User: The target is a sigma factor-like helix-turn-helix DNA-binding protein from Actinomycetes.

Target sequence: MALLVVLDRLSPAERVAFVLHDLFAVPFEEIAPLLERSPEATRQLASRARRRVKGAPAPHREPGRTREIVEAFLSATRGQDFRALITLLHPEVTLRADAAVMLTAAPVTVQGAEAVAKGAMAAMQRARFTGPALLDGAVGLVMAAQGRLRVALTFTVDDGLITAIDVVAEPERLGLLDVAVPG

Starting minibinder: DSEEFDEKMKKLIIKNRKGVVDKLAEILMEGLSFARSFMESHSKKFSKLMKKVETKEEMKKVLDKILDEDPDLFLELFYASETNAILFYLRKNR

In silico complex, binder last:
């Protein structure tokens, strides 16, 4: 059970109480009217959320080489470093993105290192929201908004190069992923 | 419903602005590219100011100015920063 999946299971009230108090240091007495709860009930909401966040499963270990490659991909995307991206991608790399990501009628497939690198650089805004995670035990990338998992990227790595990227955004597909925080 | 919640959230942020602005600035300095890209998409005025930010104190000044002049924009940034805030919390508490 990954942190971002755990946060997605929290009630809206639990998320608000936890975020405002634990992250932003807002007193429970001031959060309580927002939630239409007592300060004590608000504290209990945050306490339940905090325990789930801290009790998230330990990250599964993946071979260090694959993790380095995925993290380099994220770093290069954030820095808009086209040449760095090209060095990480197999020439015949494919990327598949769910329709929900592209706002299209059907999933989109992109082939070739140049096209995939250009697409990654165009998605720079999402890359800034994105962090590494374990997806079914393998290192990938996740983006959450409002405490909910929105996008997951799974990577296929062969011989030190990325050969496939799957951009998952449909809720049913996201729900099938076992997401964990890497160490 | 959601407009009423947003109005209450803005009031809460303003009441607690010192702490909220300080913490959000800290989070956004670790994600400075995100902060710049967000403003580029949302406000030409604040995009210019955000491009000049290099320190946490400069970020706090820009965030204070946004909160003073466009609280709705501040709230959008606040909501958009949720993932980075949670990841920041976990890094500091591990």
């Amino acid at each position: 059970m990954a942190l971002l999946v755990v946060l997605d299971r929290l009630s809206p009230a639990e998320r608000v109480a936890f975020v405002l108090h634990d992250l932003f240091a807002v007193p429970f007495e001031e959060i309580a009217p927002l939630l239409e709860r007592s300060p004590e009930a608000t504290r209990q909401l945050a306490s339940r959320a905090r325990r789930r966040v801290k009790g998230a499963p330990a990250p599964h270990r993946e071979p260090g080489r694959t993790r380095e490659i995925v993290e380099a991909f994220l770093s290069a995307t954030r820095g808009q470093d086209f040449r760095a991206l090209i060095t990480l991608l197999h020439p015949e790399v494919t990327l598949r993105a769910d329709a929900a990501v592209m706002l299209t009628a059907a999933p989109v497939t992109v082939q070739g290192a140049e096209a995939v690198a250009k697409g990654a650089m165009a998605a720079m805004q999402r890359a800034r929201f994105t962090g590494p995670a374990l997806l079914d035990g393998a290192v990938g990338l996740v983006m959450a908004a409002q405490g909910r998992l929105r996008v997951a990227l799974t990577f296929t790595v062969d011989d030190g190069l990325i050969t496939a990227i799957d951009v998952v955004a449909e809720p049913e597909r996201l729900g099938l992923l076992d997401v964990a925080v890497p160490g | 419903d959601s407009e009423e919640f947003d109005e209450k959230m803005k009031k809460l942020i303003i009441k607690n602005r010192k702490g909220v602005v300080d913490k959000l600035a800290e989070i956004l300095m670790e994600g400075l590219s995100f902060a710049r890209s967000f403003m580029e998409s949302h406000s030409k005025k604040f995009s210019k100011l955000m491009k000049k930010v290099e320190t946490k104190e400069e970020m706090k000044k820009v965030l204070d100015k946004i909160l003073d002049e466009d609280p709705d924009l501040f709230l959008e940034l606040f909501y958009a920063s949720e993932t980075n805030a949670i990841l920041f919390y976990l890094r500091k508490n591990r």

Reply: All structures and outcomes here are computed predictions, not measurements.

User: What does the binder replacement F78Y do?

Reply: Predicted affinity stays about level, so the starting design remains the template, the best so far. In binder helix 5, Phe78 rests against target Leu20 and Phe24. Tyrosine keeps only Phe24, but the pose shifts and binder Leu12 reaches Leu20, perhaps compensating.

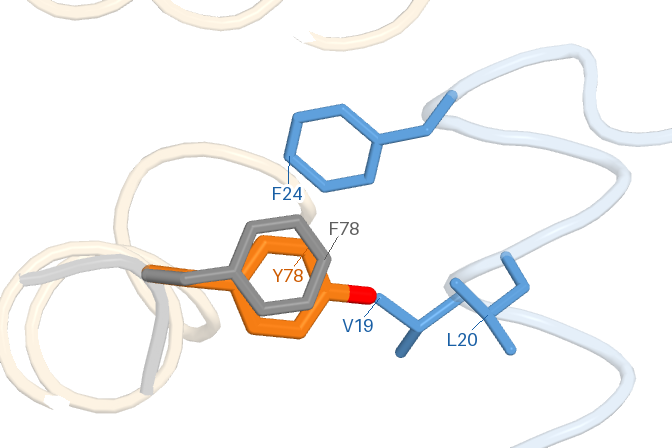
F78Y beside target Val19, Leu20 and Phe24, with the old side chain gray, the new one orange and target residues blue. Only one of the repeated predictions is pictured each time, with dashes for its possible hydrogen bonds; the discussion ignores those that don't recur across predictions.

User: What about F5G with L12R?

Reply: Computed binding goes down sharply. In binder helix 1, Phe5 covers target Leu34, while Leu12 meets target Val26 and Glu30. The variant cannot be placed reliably. Removing a ring and introducing a charge could each spoil this hydrophobic packing, and the step does not separate them.

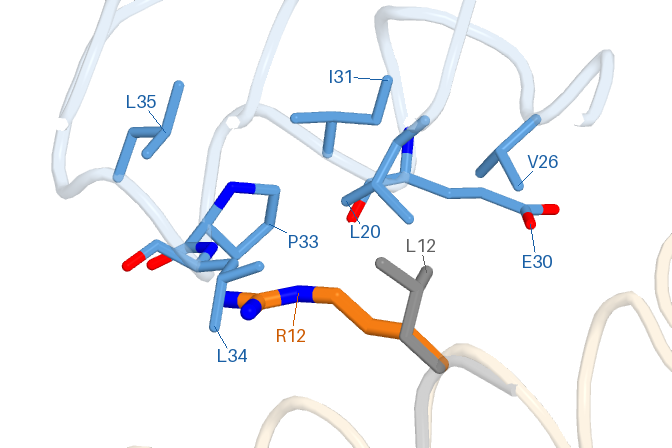
L12R overlaid on the earlier pose, near target Val26, Glu30 and Leu34.

User: And L87F?

Reply: Predicted affinity is essentially unchanged. Binder Leu87 has no consistent partner, whereas phenylalanine reaches target Leu3 and Val181 in a shifted pose. The extra contact brings no evident benefit, and the template stays.

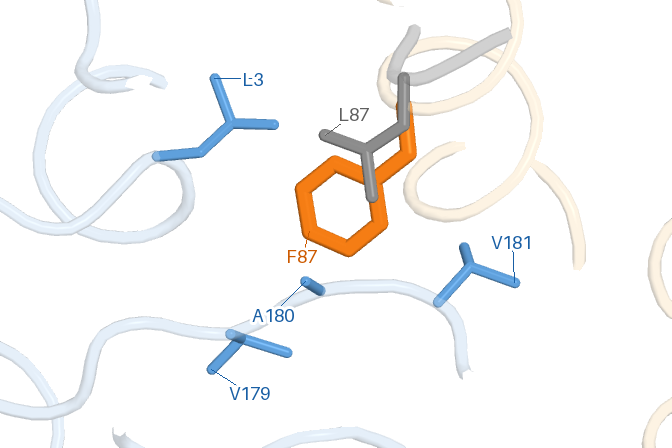
L87F near target Leu3 and Val181.

User: How does Y89I fare?

Reply: Computed binding holds roughly steady, so the replacement is not kept. Binder Tyr89, in helix 5, lies against target Phe18, Leu23 and Val53. Isoleucine retains the first two as the binder shifts, suggesting that a smaller hydrophobic group can serve here.

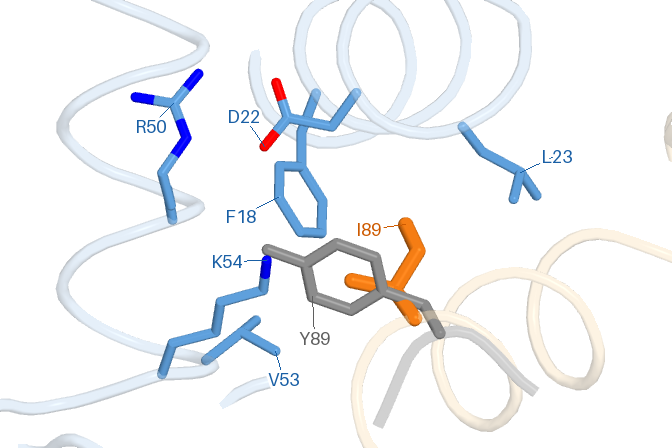
Y89I among target Phe18, Leu23 and Val53.

User: What happens with I86L?

Reply: Predicted affinity increases, and this becomes the template. In binder helix 5, Ile86 only grazes target Leu3, Leu7 and Leu23, while leucine settles against all of them and Phe18. Branching farther from the backbone probably fits this hydrophobic patch better. Binder Leu87 also gains contact with target Leu3.

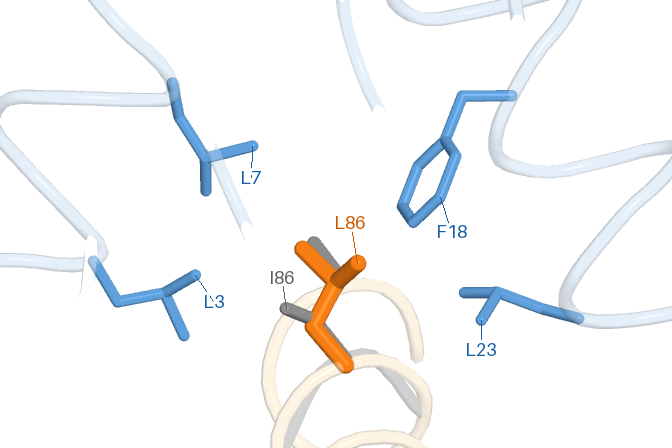
I86L with target Leu3, Leu7, Phe18 and Leu23.

User: On that template, what does Y89W do?

Reply: Computed binding goes down. Binder Tyr89 now touches target Phe18, Asp22, Leu23 and Lys54. Tryptophan keeps these and adds Arg50 and Val53, but the pose moves. The contacts alone do not explain the loss.

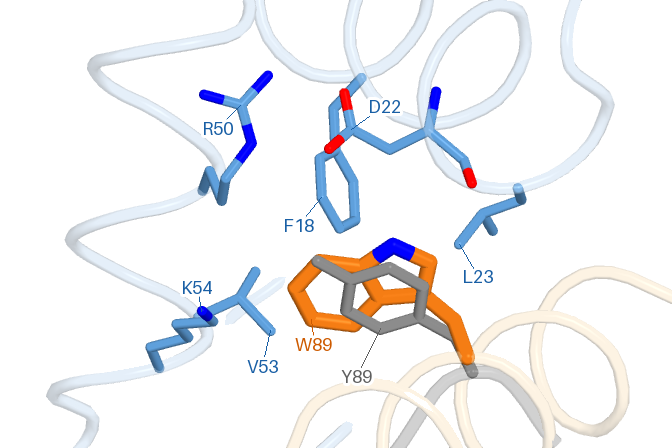
Y89W beside target Phe18, Asp22, Arg50 and Val53.

User: And Y89E?

Reply: Predicted affinity decreases. Of the tyrosine's target partners, glutamate keeps only Leu23, and the binder shifts. A carboxylate probably covers target Phe18 poorly and may be repelled by Asp22.

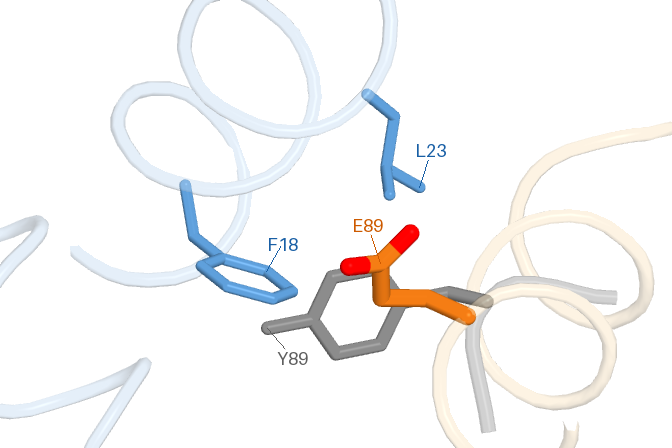
Y89E near target Phe18 and Leu23.

User: What about I27L together with L90I?

Reply: This step sends computed binding down. Binder Ile27 touches target Phe24, but leucine there finds no steady partner. Binder position 90 keeps target Val53 and adds Leu3. The pose also shifts, and binder Asn16 loses its hydrogen bond to target Glu30. A looser helix 1 may be the cost, though either replacement could be responsible.

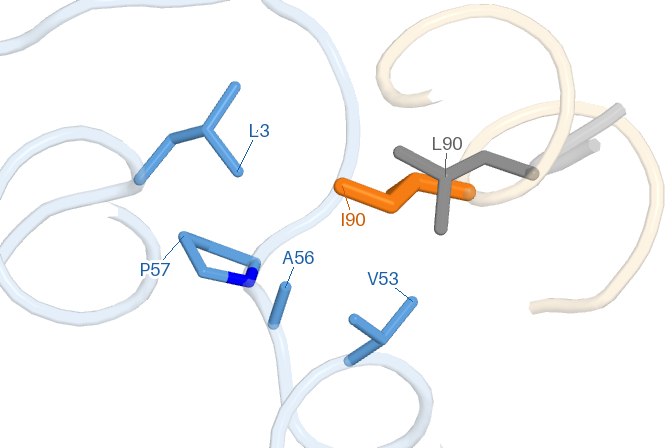
L90I beside target Leu3 and Val53.

User: What does L12T do?

Reply: Predicted affinity decreases. Binder Leu12 lies against target Val26 and Glu30, and no dependable pose emerges with threonine. Being shorter, more polar and less suited to helices, it plausibly covers that surface less well.

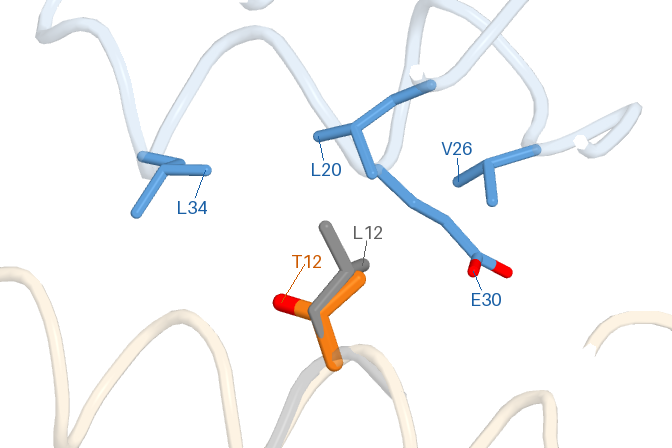
L12T overlaid on the earlier pose, near target Val26 and Glu30.

User: And L12F with L87V?

Reply: Computed binding goes down steeply. In the template, Leu12 meets target Val26 and Glu30, and Leu87 meets target Leu3. The variant's placement is uncertain. The ring might crowd its neighbors, or valine might weaken the helix, but neither effect is isolated.

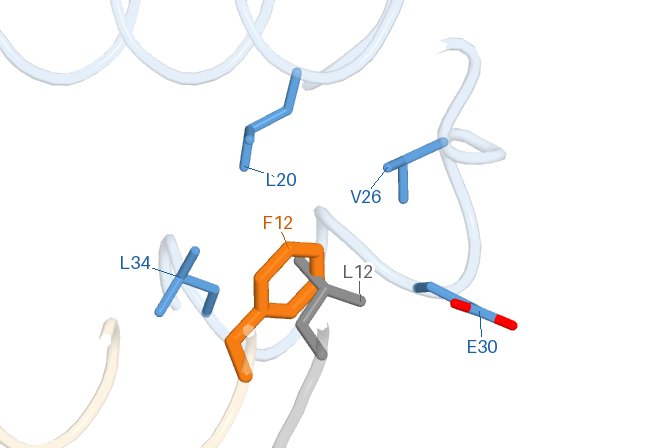
L12F with target Leu20, Val26, Glu30 and Leu34.

User: How about L24V with Y89N?

Reply: There is a large decrease in predicted affinity. Binder Leu24 contacts target Phe24, and binder Tyr89 spans target Phe18, Asp22, Leu23 and Lys54. Shrinking both may strip packing from both helices, although there is no trustworthy pose to confirm it.

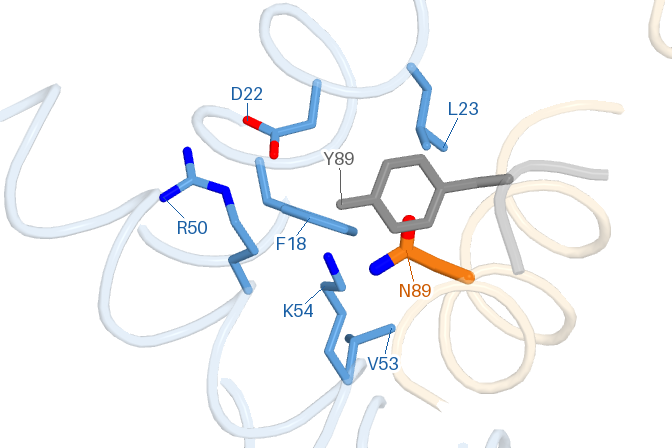
Y89N overlaid on the earlier pose, near target Phe18, Asp22, Leu23 and Lys54.

User: What happens with K8V?

Reply: Computed binding goes down, leaving I86L as the template's only replacement. Lys8, in binder helix 1, leans on target Leu34 and forms a salt bridge with Glu36. The new contacts are uncertain, but valine lacks the reach and charge for that pairing, a likely reason for the loss.

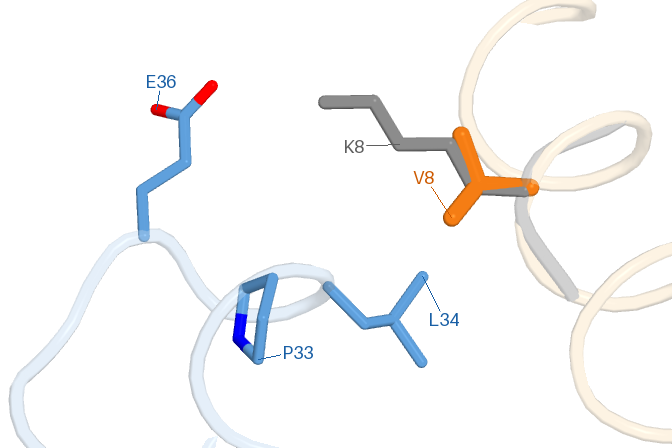
K8V overlaid on the earlier pose, near target Leu34 and Glu36.

User: And L87D?

Reply: Predicted affinity increases, so L87D joins I86L in the template. Binder Leu87 rests on target Leu3, which aspartate only brushes, while binder Leu90 gains contact with target Lys54. A charged group may suit this peripheral site by facing water, but the contacts offer no clear explanation.

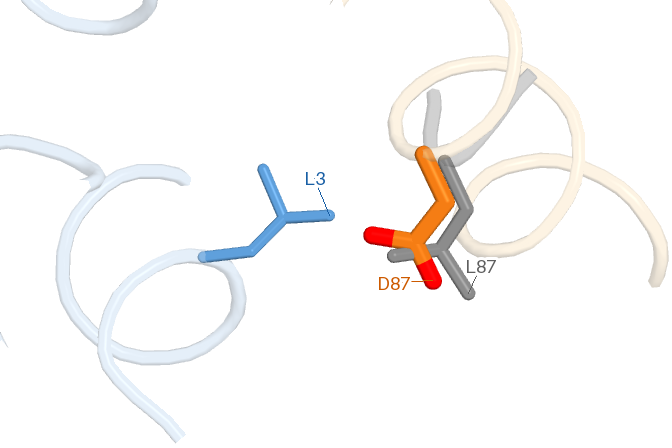
L87D beside target Leu3.

User: What does E82I do?

Reply: Computed binding goes down. Glu82, in binder helix 5, lies along target Leu7, Arg15 and Val19 and forms a salt bridge with the arginine. Isoleucine retains only Val19. The lost charge pair probably outweighs any benefit from a more hydrophobic side chain.

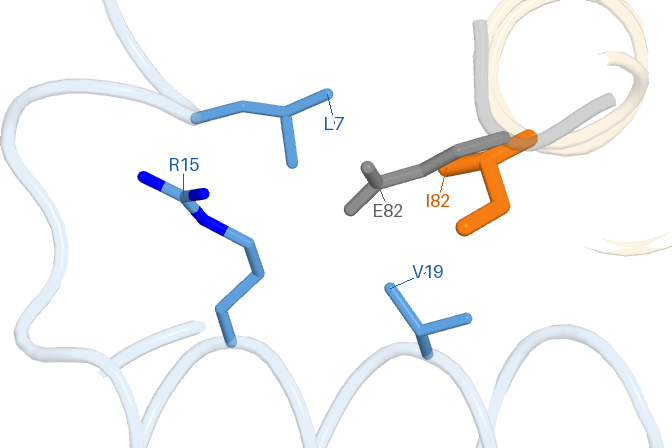
E82I with target Leu7, Arg15 and Val19.

User: What about F78Q?

Reply: Predicted affinity decreases at this step. Binder Phe78 touches target Leu20 and Phe24, and glutamine keeps just Phe24. Tyrosine also loses Leu20, without a penalty on the starting template, so the aromatic ring may matter more than that particular contact.

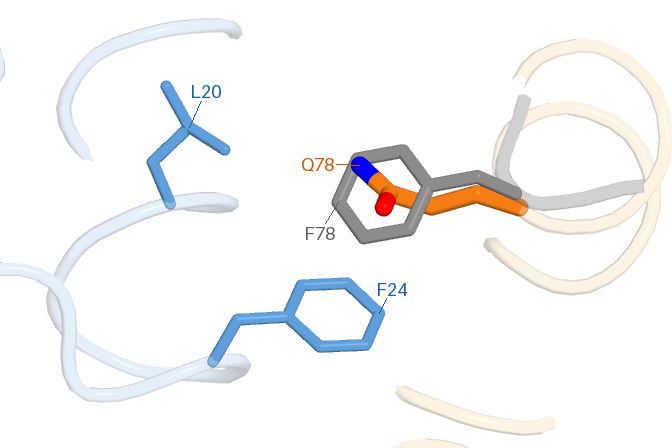
F78Q beside target Leu20 and Phe24.

User: And Y79R with Y89W?

Reply: Computed binding goes up greatly, and both replacements enter the template. Binder Trp89 keeps the tyrosine's contacts with target Phe18, Asp22, Leu23 and Lys54, adds Arg50, and hydrogen-bonds to the backbone of Asp22. Binder position 79 has no consistent target partner before or after. Elsewhere, binder Leu12 gains target Ile31 and binder Phe78 gains target Val19, while binder Leu90 leaves target Val53 and Lys54.

The hydrogen bond may help, yet Y89W alone lowers predicted affinity on the earlier template. Binder Arg79, Asp87 or both may let the ring sit differently, or Arg79 may contribute independently, so neither new replacement earns the credit alone.

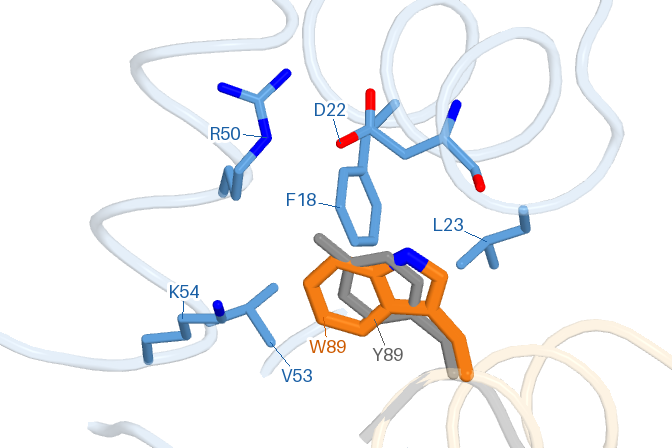
Y89W among target Phe18, Asp22, Leu23, Arg50 and Lys54.

User: Which design comes out best overall?

Reply: The one carrying Y79R, I86L, L87D and Y89W. Its predicted affinity is far above the starting design's, and its interface is modelled with confidence.

Final sequence: DSEEFDEKMKKLIIKNRKGVVDKLAEILMEGLSFARSFMESHSKKFSKLMKKVETKEEMKKVLDKILDEDPDLFLELFRASETNALDFWLRKNR

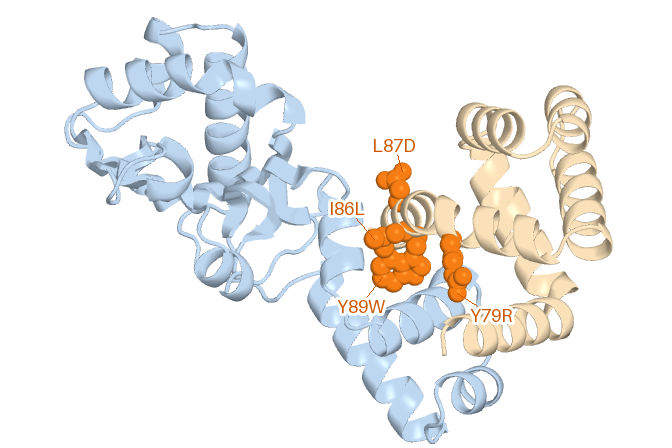
The final complex, with the target pale blue, the binder pale orange and the side chains changed by Y79R, I86L, L87D and Y89W as orange spheres.

User: What does this target want from a binder?

Reply: The predictions favor two helices presenting hydrophobic side chains, flanked by matching charges. On binder helix 1, Phe5, Met9 and Leu12 cover the target surface around Leu20, Val26 and Leu34, while binder Leu24 and Ile27 meet target Phe24. Binder Lys8 pairs with target Glu36, and binder Lys15 and Asn16 engage target Glu30. Of these binder residues, only Lys8 and Leu12 are tested individually.

On binder helix 5, the predictions favor an aromatic ring at 78 against target Phe24, glutamate at 82 for target Arg15, and leucine at 86 among target Leu3, Leu7, Phe18 and Leu23. Position 89 suits a hydrophobic or aromatic group, with tryptophan favored only in the design that also has Arg79 and Asp87. Position 87 does better with aspartate than with leucine.

They disfavor removing the salt bridges at binder positions 8 and 82, or putting smaller polar groups at 12, 78 or 89. Added bulk is no guarantee either, since a side chain can touch more of the target without raising computed binding.